# Side chains at the interface of a KaiC minibinder

The target was the circadian clock protein KaiC: MNHMKSSASYVRDRCVTGIHGLDEILRGGIPYGSTVLAAGSCGCGKTTLGLEFLVRGAENGEACAHFTATEPSVKLLDNVRQFDFFDMKMVDKGLINVFDMDVLYSWLGLTKATFDLSDIHALIKAITDIVNTIGVTRLVIDSVTTLCYKIQSEQLIRDFLFTLGKKLSTLGCTTILISEITSEKSRVNMWSSFGVEEAISDGIIVLGDVERMGHLLRFLQVVKMRGTSHSRAKYAVELTSIGVMLTPMLKWGSSN

The starting minibinder had this sequence: GLSRAERREYRRLRREVRRAAREVAREYERRRGPRADRVMNSSSGALARSYGRIFRRAAAQGNPRLAMVALAPELEALRRAIRELRA

Co-folded model of the target and the binder:
């Protein structure tokens, strides 16, 4: 009996995001190894949310990675180092690792004007090899919209994202997949660019805009999170130099 | 394993990275001062060191494909640092 405790003395079931208010919404954080879709229109704060997720992991000594396909890695770092929550020492220590996804595509042979199923598997292997080599436990892909636009079928995109998510989960990596959606899709609660991301993801966090009394307010809502209960309410979002701040949006006319 | 064409590209990138790293060192010594220090502590400097670290870990683990993947972004970051040192 006593020897069995040493083999099971440490089991983590939650990735505590460290983002103000989000862990309360999620009743203790994201279930470990989950693939979470962060969906929203341009300018809604998805990249800031993803970067803070990595920073809070790095503050706890976790190795983290950010794959950017939307801008050069240098430009991303120049922009985010202006925030108080981001410390370039985390990059120097190897706690935050930034990759330019276009360069990664180029090195996997995609510049030779062919892209097929074997190239998708090479991309999965490159990402999972990076994660395994570094020991990454928090990964952000910004964005799956940009990453997948050269993949010619929705079924291949589904297979890619599902296989990638499963392999990352096996490696103990909690992943945020950033998805760019149009403002029109956000207004009609369509949270995917390719029609397949919603079904394969373990969770969906939406960032968008809502009109309240003539004002356009930025909101966050957890729509889905497999493996935990969560608040389904919309929360006001403020993007600050110290991070994302979430506060409840009070319902107008409650009880009356 | 890498193909013959991939091994040739790998060796080419390694040579270019080594050349660029030497050039950064030469430009830094020539320009010594607070501005040159700021370039070495810039985003370009940080990325060059980060990709070099990833290259060395991948090579040590016997993963030549991942090692090759790290070389191009390392080279780009080093070349940006050279331009910044010269500016």
């Amino acid at each position: 009996m006593n020897h069995m405790k040493s083999s099971a003395s440490y089991v983590r079931d939650r990735c505590v995001t460290g983002i103000h208010g989000l862990d309360e919404i999620l009743r203790g954080g994201i279930p470990y190894g989950s693939t979470v879709l962060a969906a929203g229109s341009c300018g809604c704060g998805k990249t800031t949310l993803g970067l803070e997720f990595l920073v809070r992991g790095a503050e706890n000594g976790e190795a983290c990675a950010h794959f950017t396909a939307t801008e050069p890695s240098v430009k991303l770092l120049d922009n985010v180092r202006q925030f108080d929550f981001f410390d370039m020492k985390m990059v120097d220590k190897g706690l935050i690792n930034v990759f330019d996804m276009d360069v990664l595509y180029s090195w996997l042979g995609l510049t030779k004007a062919t892209f097929d199923l074997s190239d998708i598997h090479a991309l999965i292997k490159a990402i999972t090899d990076i994660v395994n080599t570094i020991g990454v436990t928090r990964l952000v892909i910004d964005s799956v919209t940009t990453l997948c636009y050269k993949i010619q079928s929705e079924q291949l995109i589904r297979d890619f994202l599902f296989t990638l998510g499963k392999k990352l989960s096996t490696l103990g990596c909690t992943t945020i997949l950033i998805s760019e959606i149009t403002s029109e899709k956000s207004r009609v609660n369509m949270w995917s660019s390719f029609g397949v991301e919603e079904a394969i993801s373990d969770g969906i966090i939406v960032l968008g805009d809502v009109e309240r009394m003539g004002h356009l307010l930025r909101f966050l809502q957890v729509v889905k999170m497999r493996g935990t209960s969560h608040s389904r309410a919309k929360y006001a979002v403020e993007l600050t130099s110290i991070g994302v701040m979430l506060t409840p949006m009070l319902k107008w006319g409650s009880s009356n | 394993g890498l193909s013959r064409a991939e091994r040739r590209e790998y060796r080419r990138l390694r040579r270019e990275v080594r050349r660029a790293a030497r050039e950064v060192a030469r430009e830094y010594e020539r320009r010594r001062g607070p501005r040159a220090d700021r370039v070495m502590n810039s985003s370009s400097g940080a990325l060059a060191r980060s990709y070099g670290r990833i290259f060395r870990r991948a090579a040590a683990q016997g993963n030549p494909r991942l090692a090759m993947v790290a070389l191009a972004p390392e080279l780009e970051a080093l070349r940006r640092a050279i331009r910044e040192l010269r500016a």

All structures and outcomes here are computational predictions, and none has been tested experimentally.

## Arginines facing KaiC's aspartates

The first mutant, R80->Y in the binder's fourth helix, left predicted affinity about the same. The arginine had rested against KaiC's V74 and formed a salt bridge with its D78. Tyrosine kept only the V74 contact, suggesting that the charge pair added little. The starting design remained the reference, the best design so far and the basis for the next mutant.

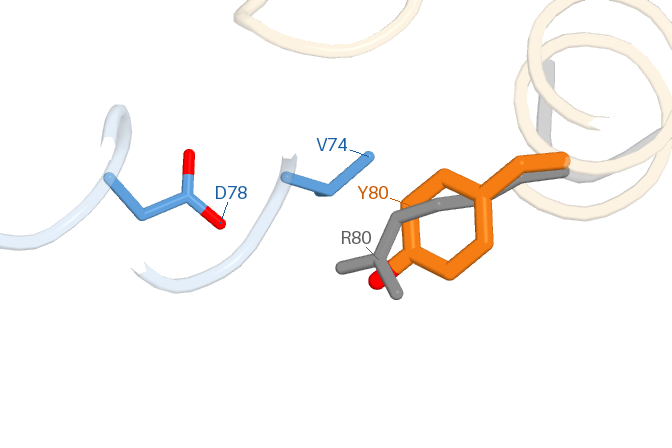
R80->Y beside KaiC's V74 and D78, with the old side chain in gray, the new one in orange and target residues in blue. The close-ups each come from a single predicted structure, whose polar contacts are dashed; the text follows the consensus of the predictions, so the two can differ.

R49->H, in the binder's third helix, also made little difference to predicted affinity. A salt bridge to KaiC's D92 became a hydrogen bond. Elsewhere, binder A46 gained contact with the target's M88 and D92, while binder N41 lost its backbone hydrogen bond to the target's R81. These changes may have balanced out, and R49 stayed.

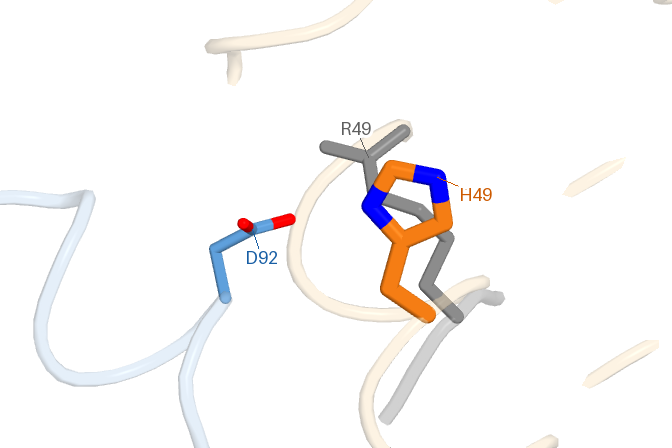
R49->H beside KaiC's D92.

## The polar site at D78 and the nonpolar patch around F99

With S43->A/M68->L, predicted affinity fell sharply. Binder S43, in the third helix, had touched KaiC's L77 and hydrogen-bonded to its D78 and R81, whereas M68, in the fourth, had no consistent target contact. The mutant could not be placed reliably on KaiC. Loss of the serine hydroxyl was the likelier cause, though this pair alone could not separate the substitutions. Neither was kept.

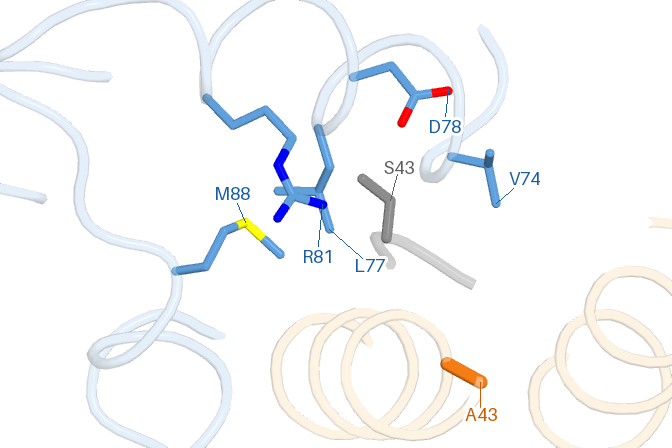
S43->A, with the mutant overlaid on the reference pose, among KaiC's V74, L77, D78, R81 and M88.

With V69->F, in the binder's fourth helix, predicted affinity rose. Valine had reached only KaiC's W107, but phenylalanine also met the target's F99, V103, L104 and I130. The broad aromatic ring probably buried a nonpolar surface that valine was too small to cover. This mutant became the reference.

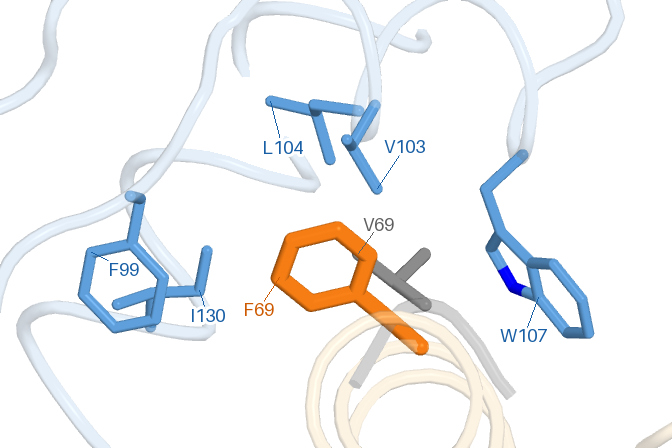
V69->F among KaiC's F99, V103, L104, W107 and I130.

The S43->V mutant was expected to be a much weaker binder and was set aside. Serine had lain against KaiC's V74 and L77 while hydrogen-bonding to its D78 and R81. Valine, which has no hydroxyl to make such bonds, held no lasting contact, and the binder shifted. Binder N41 also lost its backbone bond to the target's R81, and binder L47 its contact with the target's S73.

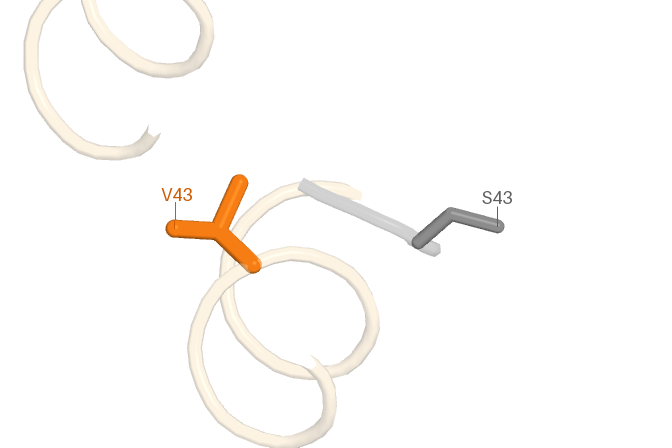
S43->V, with the old binder overlaid on the new pose and no target residue near enough to draw.

Predicted affinity held steady with S3->T/I54->T, and the reference stayed as it was. Binder position 3, in a loop, had no regular target contact before or after. I54, in the third helix, had nestled against KaiC's F99 and I134, while threonine only grazed these and N97. Binder R57 also lost its contacts with the target's I134. Threonine's branched shape may have been an adequate stand-in, though the thinner contacts did not explain the tolerance.

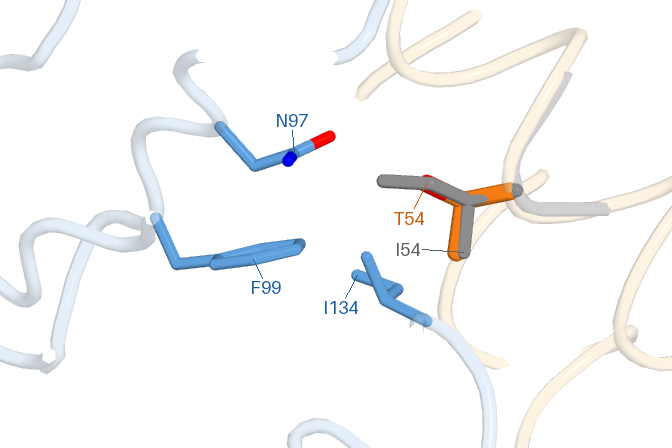
I54->T near KaiC's N97, F99 and I134.

R80->L was expected to leave affinity essentially unchanged and was not carried forward. In this reference, binder R80 touched KaiC's V74 without the earlier salt bridge, and leucine did the same. Together with the tyrosine result, this suggested that quite different side chains could supply that contact.

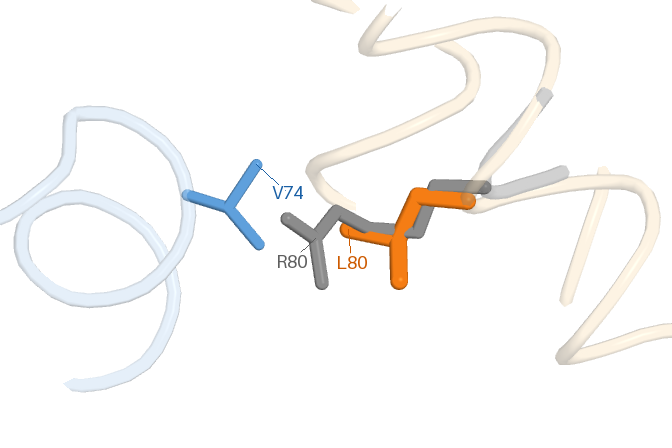
R80->L beside KaiC's V74.

I54->A was expected to reduce affinity greatly, so isoleucine stayed. Alanine lost the packing against KaiC's F99 and I134, and a new contact between binder R53 and the target's K93 evidently did not compensate. Since threonine had been tolerated in the paired mutant, the position seemed to need some minimum bulk, more than a lone methyl group offers.

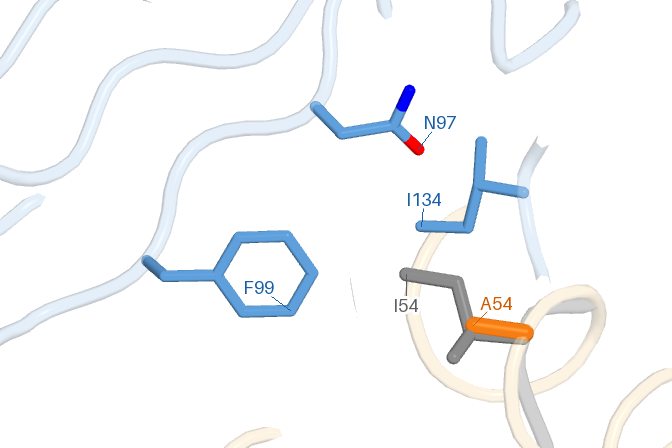
I54->A near KaiC's N97, F99 and I134.

When S43->A was made on its own, predicted affinity fell steeply. Serine's hydrogen bonds to KaiC's D78 and R81 were no longer possible, and again no reliable binding arrangement emerged. Removing the hydroxyl was thus enough without any change at binder position 68. With valine also faring badly, the polar group seemed to matter more than smallness alone, and S43 was retained.

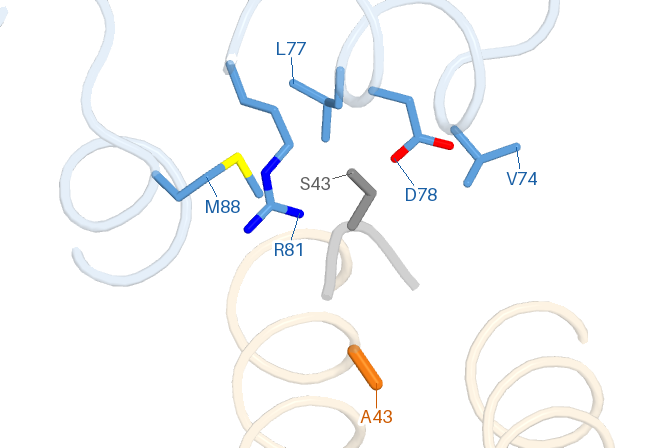
S43->A alone, overlaid on the reference pose, with KaiC's V74, L77, D78, R81 and M88.

## The strand at V98 and the helix at T133

S50->Q, in the binder's third helix, was expected to enhance affinity. Serine had only brushed KaiC's V91 and N97. The longer glutamine lay against the target's N97 and hydrogen-bonded to the backbone of its V98. Binder Y51 gave up its own bond to that backbone, and binder F69 and R80 lost contact with the target's V103 and V74, respectively. An amide able to reach the strand apparently outweighed those losses, and Q50 joined F69 in the reference.

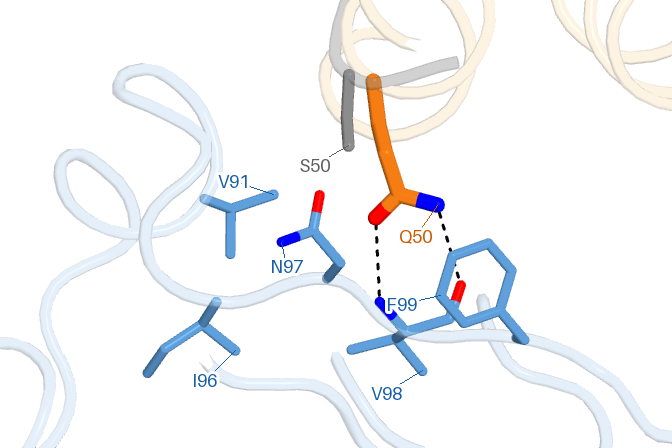
S50->Q near KaiC's V91, I96, N97, V98 and F99.

Farther along the same binder helix, R57->L produced no clear change in predicted affinity. Arginine had leaned on KaiC's T133 and hydrogen-bonded to the backbone of its I134, whereas leucine just skimmed T133. Binder R53 gained contact with the target's G94, and binder R65 lost contact with the target's W107. The backbone bond appeared dispensable, but the reference kept R57.

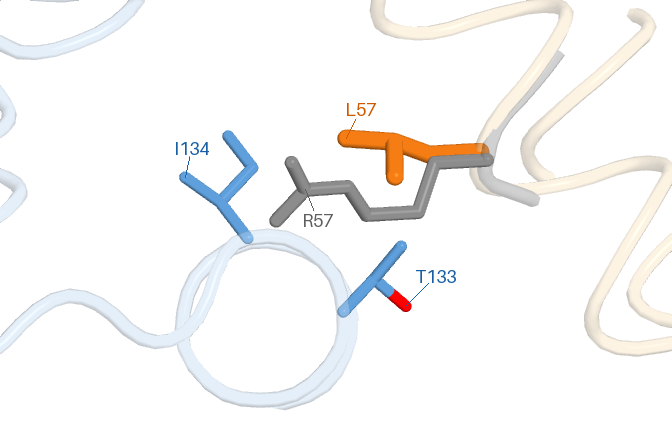
R57->L beside KaiC's T133 and I134.

## The helical surfaces around V74 and M88

The S44->E mutant was expected to bind about as well as the reference and was not adopted. Serine, early in the binder's third helix, had scarcely reached KaiC's V74, and glutamate settled against it. The new charge found no partner, which may have limited the value of the extra packing.

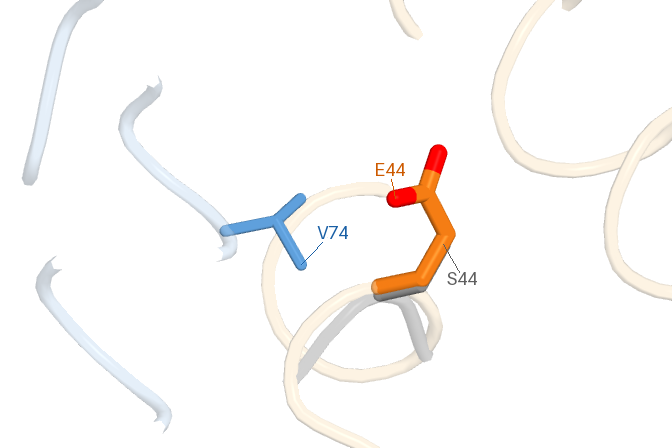
S44->E beside KaiC's V74.

Predicted affinity fell a long way with L47->S, a turn farther along that helix. Leucine had covered KaiC's S73, V74 and L77, while serine made no stable contact. Binder S43 also lost its hydrogen bond to the target's R81. The leucine, which was retained, probably both buried nonpolar surface and steadied the neighboring polar site.

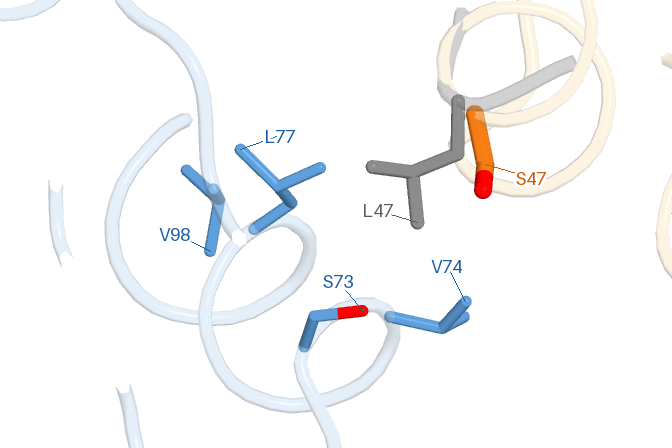
L47->S near KaiC's S73, V74, L77 and V98.

A46->F, also in the binder's third helix, left predicted affinity roughly level. Alanine had made only glancing contact with KaiC's M88, V91 and D92. Phenylalanine pressed against all of them, and binder F69 regained contact with the target's V103. The contacts did not explain why this brought no benefit, and A46 stayed.

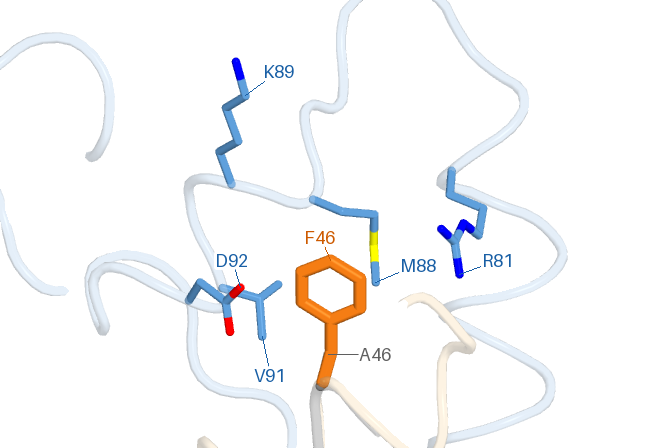
A46->F among KaiC's R81, M88, K89, V91 and D92.

The L47->E mutant was expected to be a weaker binder, so the reference stood. Glutamate traded leucine's packing against KaiC's S73, V74 and L77 for a hydrogen bond to S73, and binder S43 again lost its bond to the target's R81. The penalty was smaller than with serine, perhaps because glutamate still reached the target, but neither polar residue could stand in for leucine.

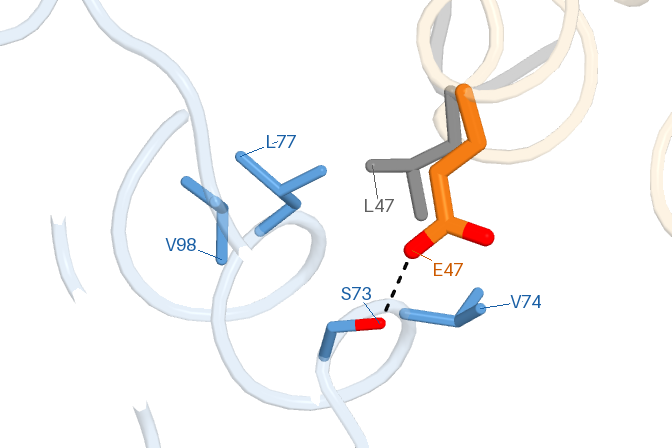
L47->E near KaiC's S73, V74, L77 and V98.

The A77->M/A81->L mutant was expected to be a stronger binder and became the reference. Neither alanine, both in the binder's fourth helix, had consistently touched the target. The long, flexible methionine reached KaiC's V74, while binder L81 still made no regular contact. Added nonpolar packing was a plausible cause, but neither substitution was tried alone, so the gain belonged to the pair.

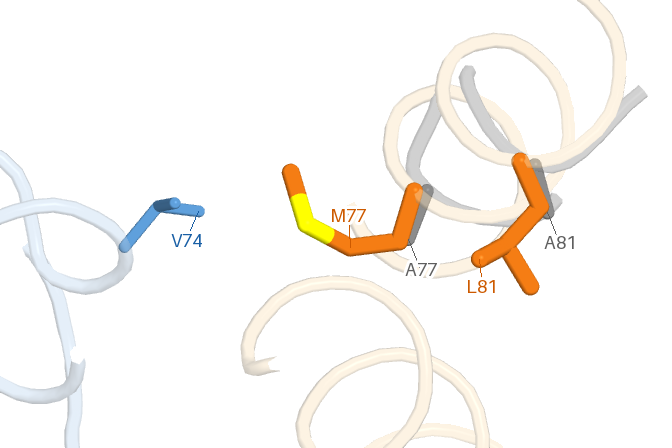
A77->M/A81->L with KaiC's V74.

## The whole interface

The best design overall carried S50->Q/V69->F/A77->M/A81->L. It had a confidently modelled interface and was expected to be a far stronger binder than the start.

Its sequence was: GLSRAERREYRRLRREVRRAAREVAREYERRRGPRADRVMNSSSGALARQYGRIFRRAAAQGNPRLAMFALAPELEMLRRLIRELRA

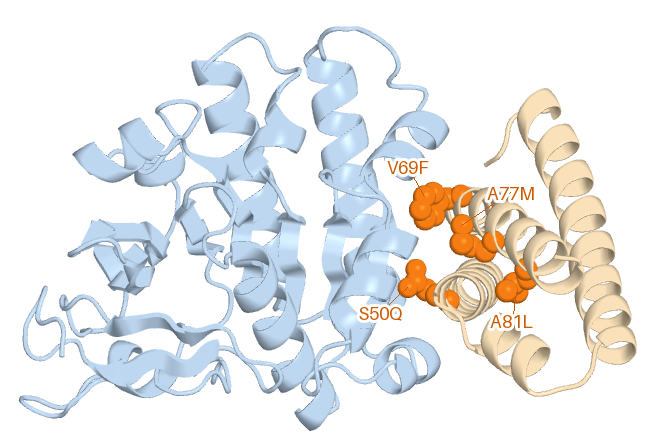
The final complex, with KaiC in pale blue, the binder in pale orange and side chains that differ from the start as orange spheres.

Against KaiC, the predictions favored well-placed hydrogen bonds alongside nonpolar packing from the binder's third and fourth helices. In the third helix, that meant serine at 43 for the target's D78 and R81, leucine at 47 for its V74 and L77, and glutamine at 50 to reach its V98 backbone. Binder position 54 called for enough bulk to meet the target's F99 and I134, as isoleucine did.

In the fourth helix, the predictions favored an aromatic ring at 69 over the target's F99, L104, W107 and I130, along with the pairing of methionine at 77 and leucine at 81. The substitutions tried at binder positions 44, 46, 49, 57 and 80 mattered little, even when they added packing or removed a salt bridge. The changes to avoid, by these predictions, were taking the hydroxyl from position 43, putting a polar or charged side chain at 47, and trimming 54 to alanine.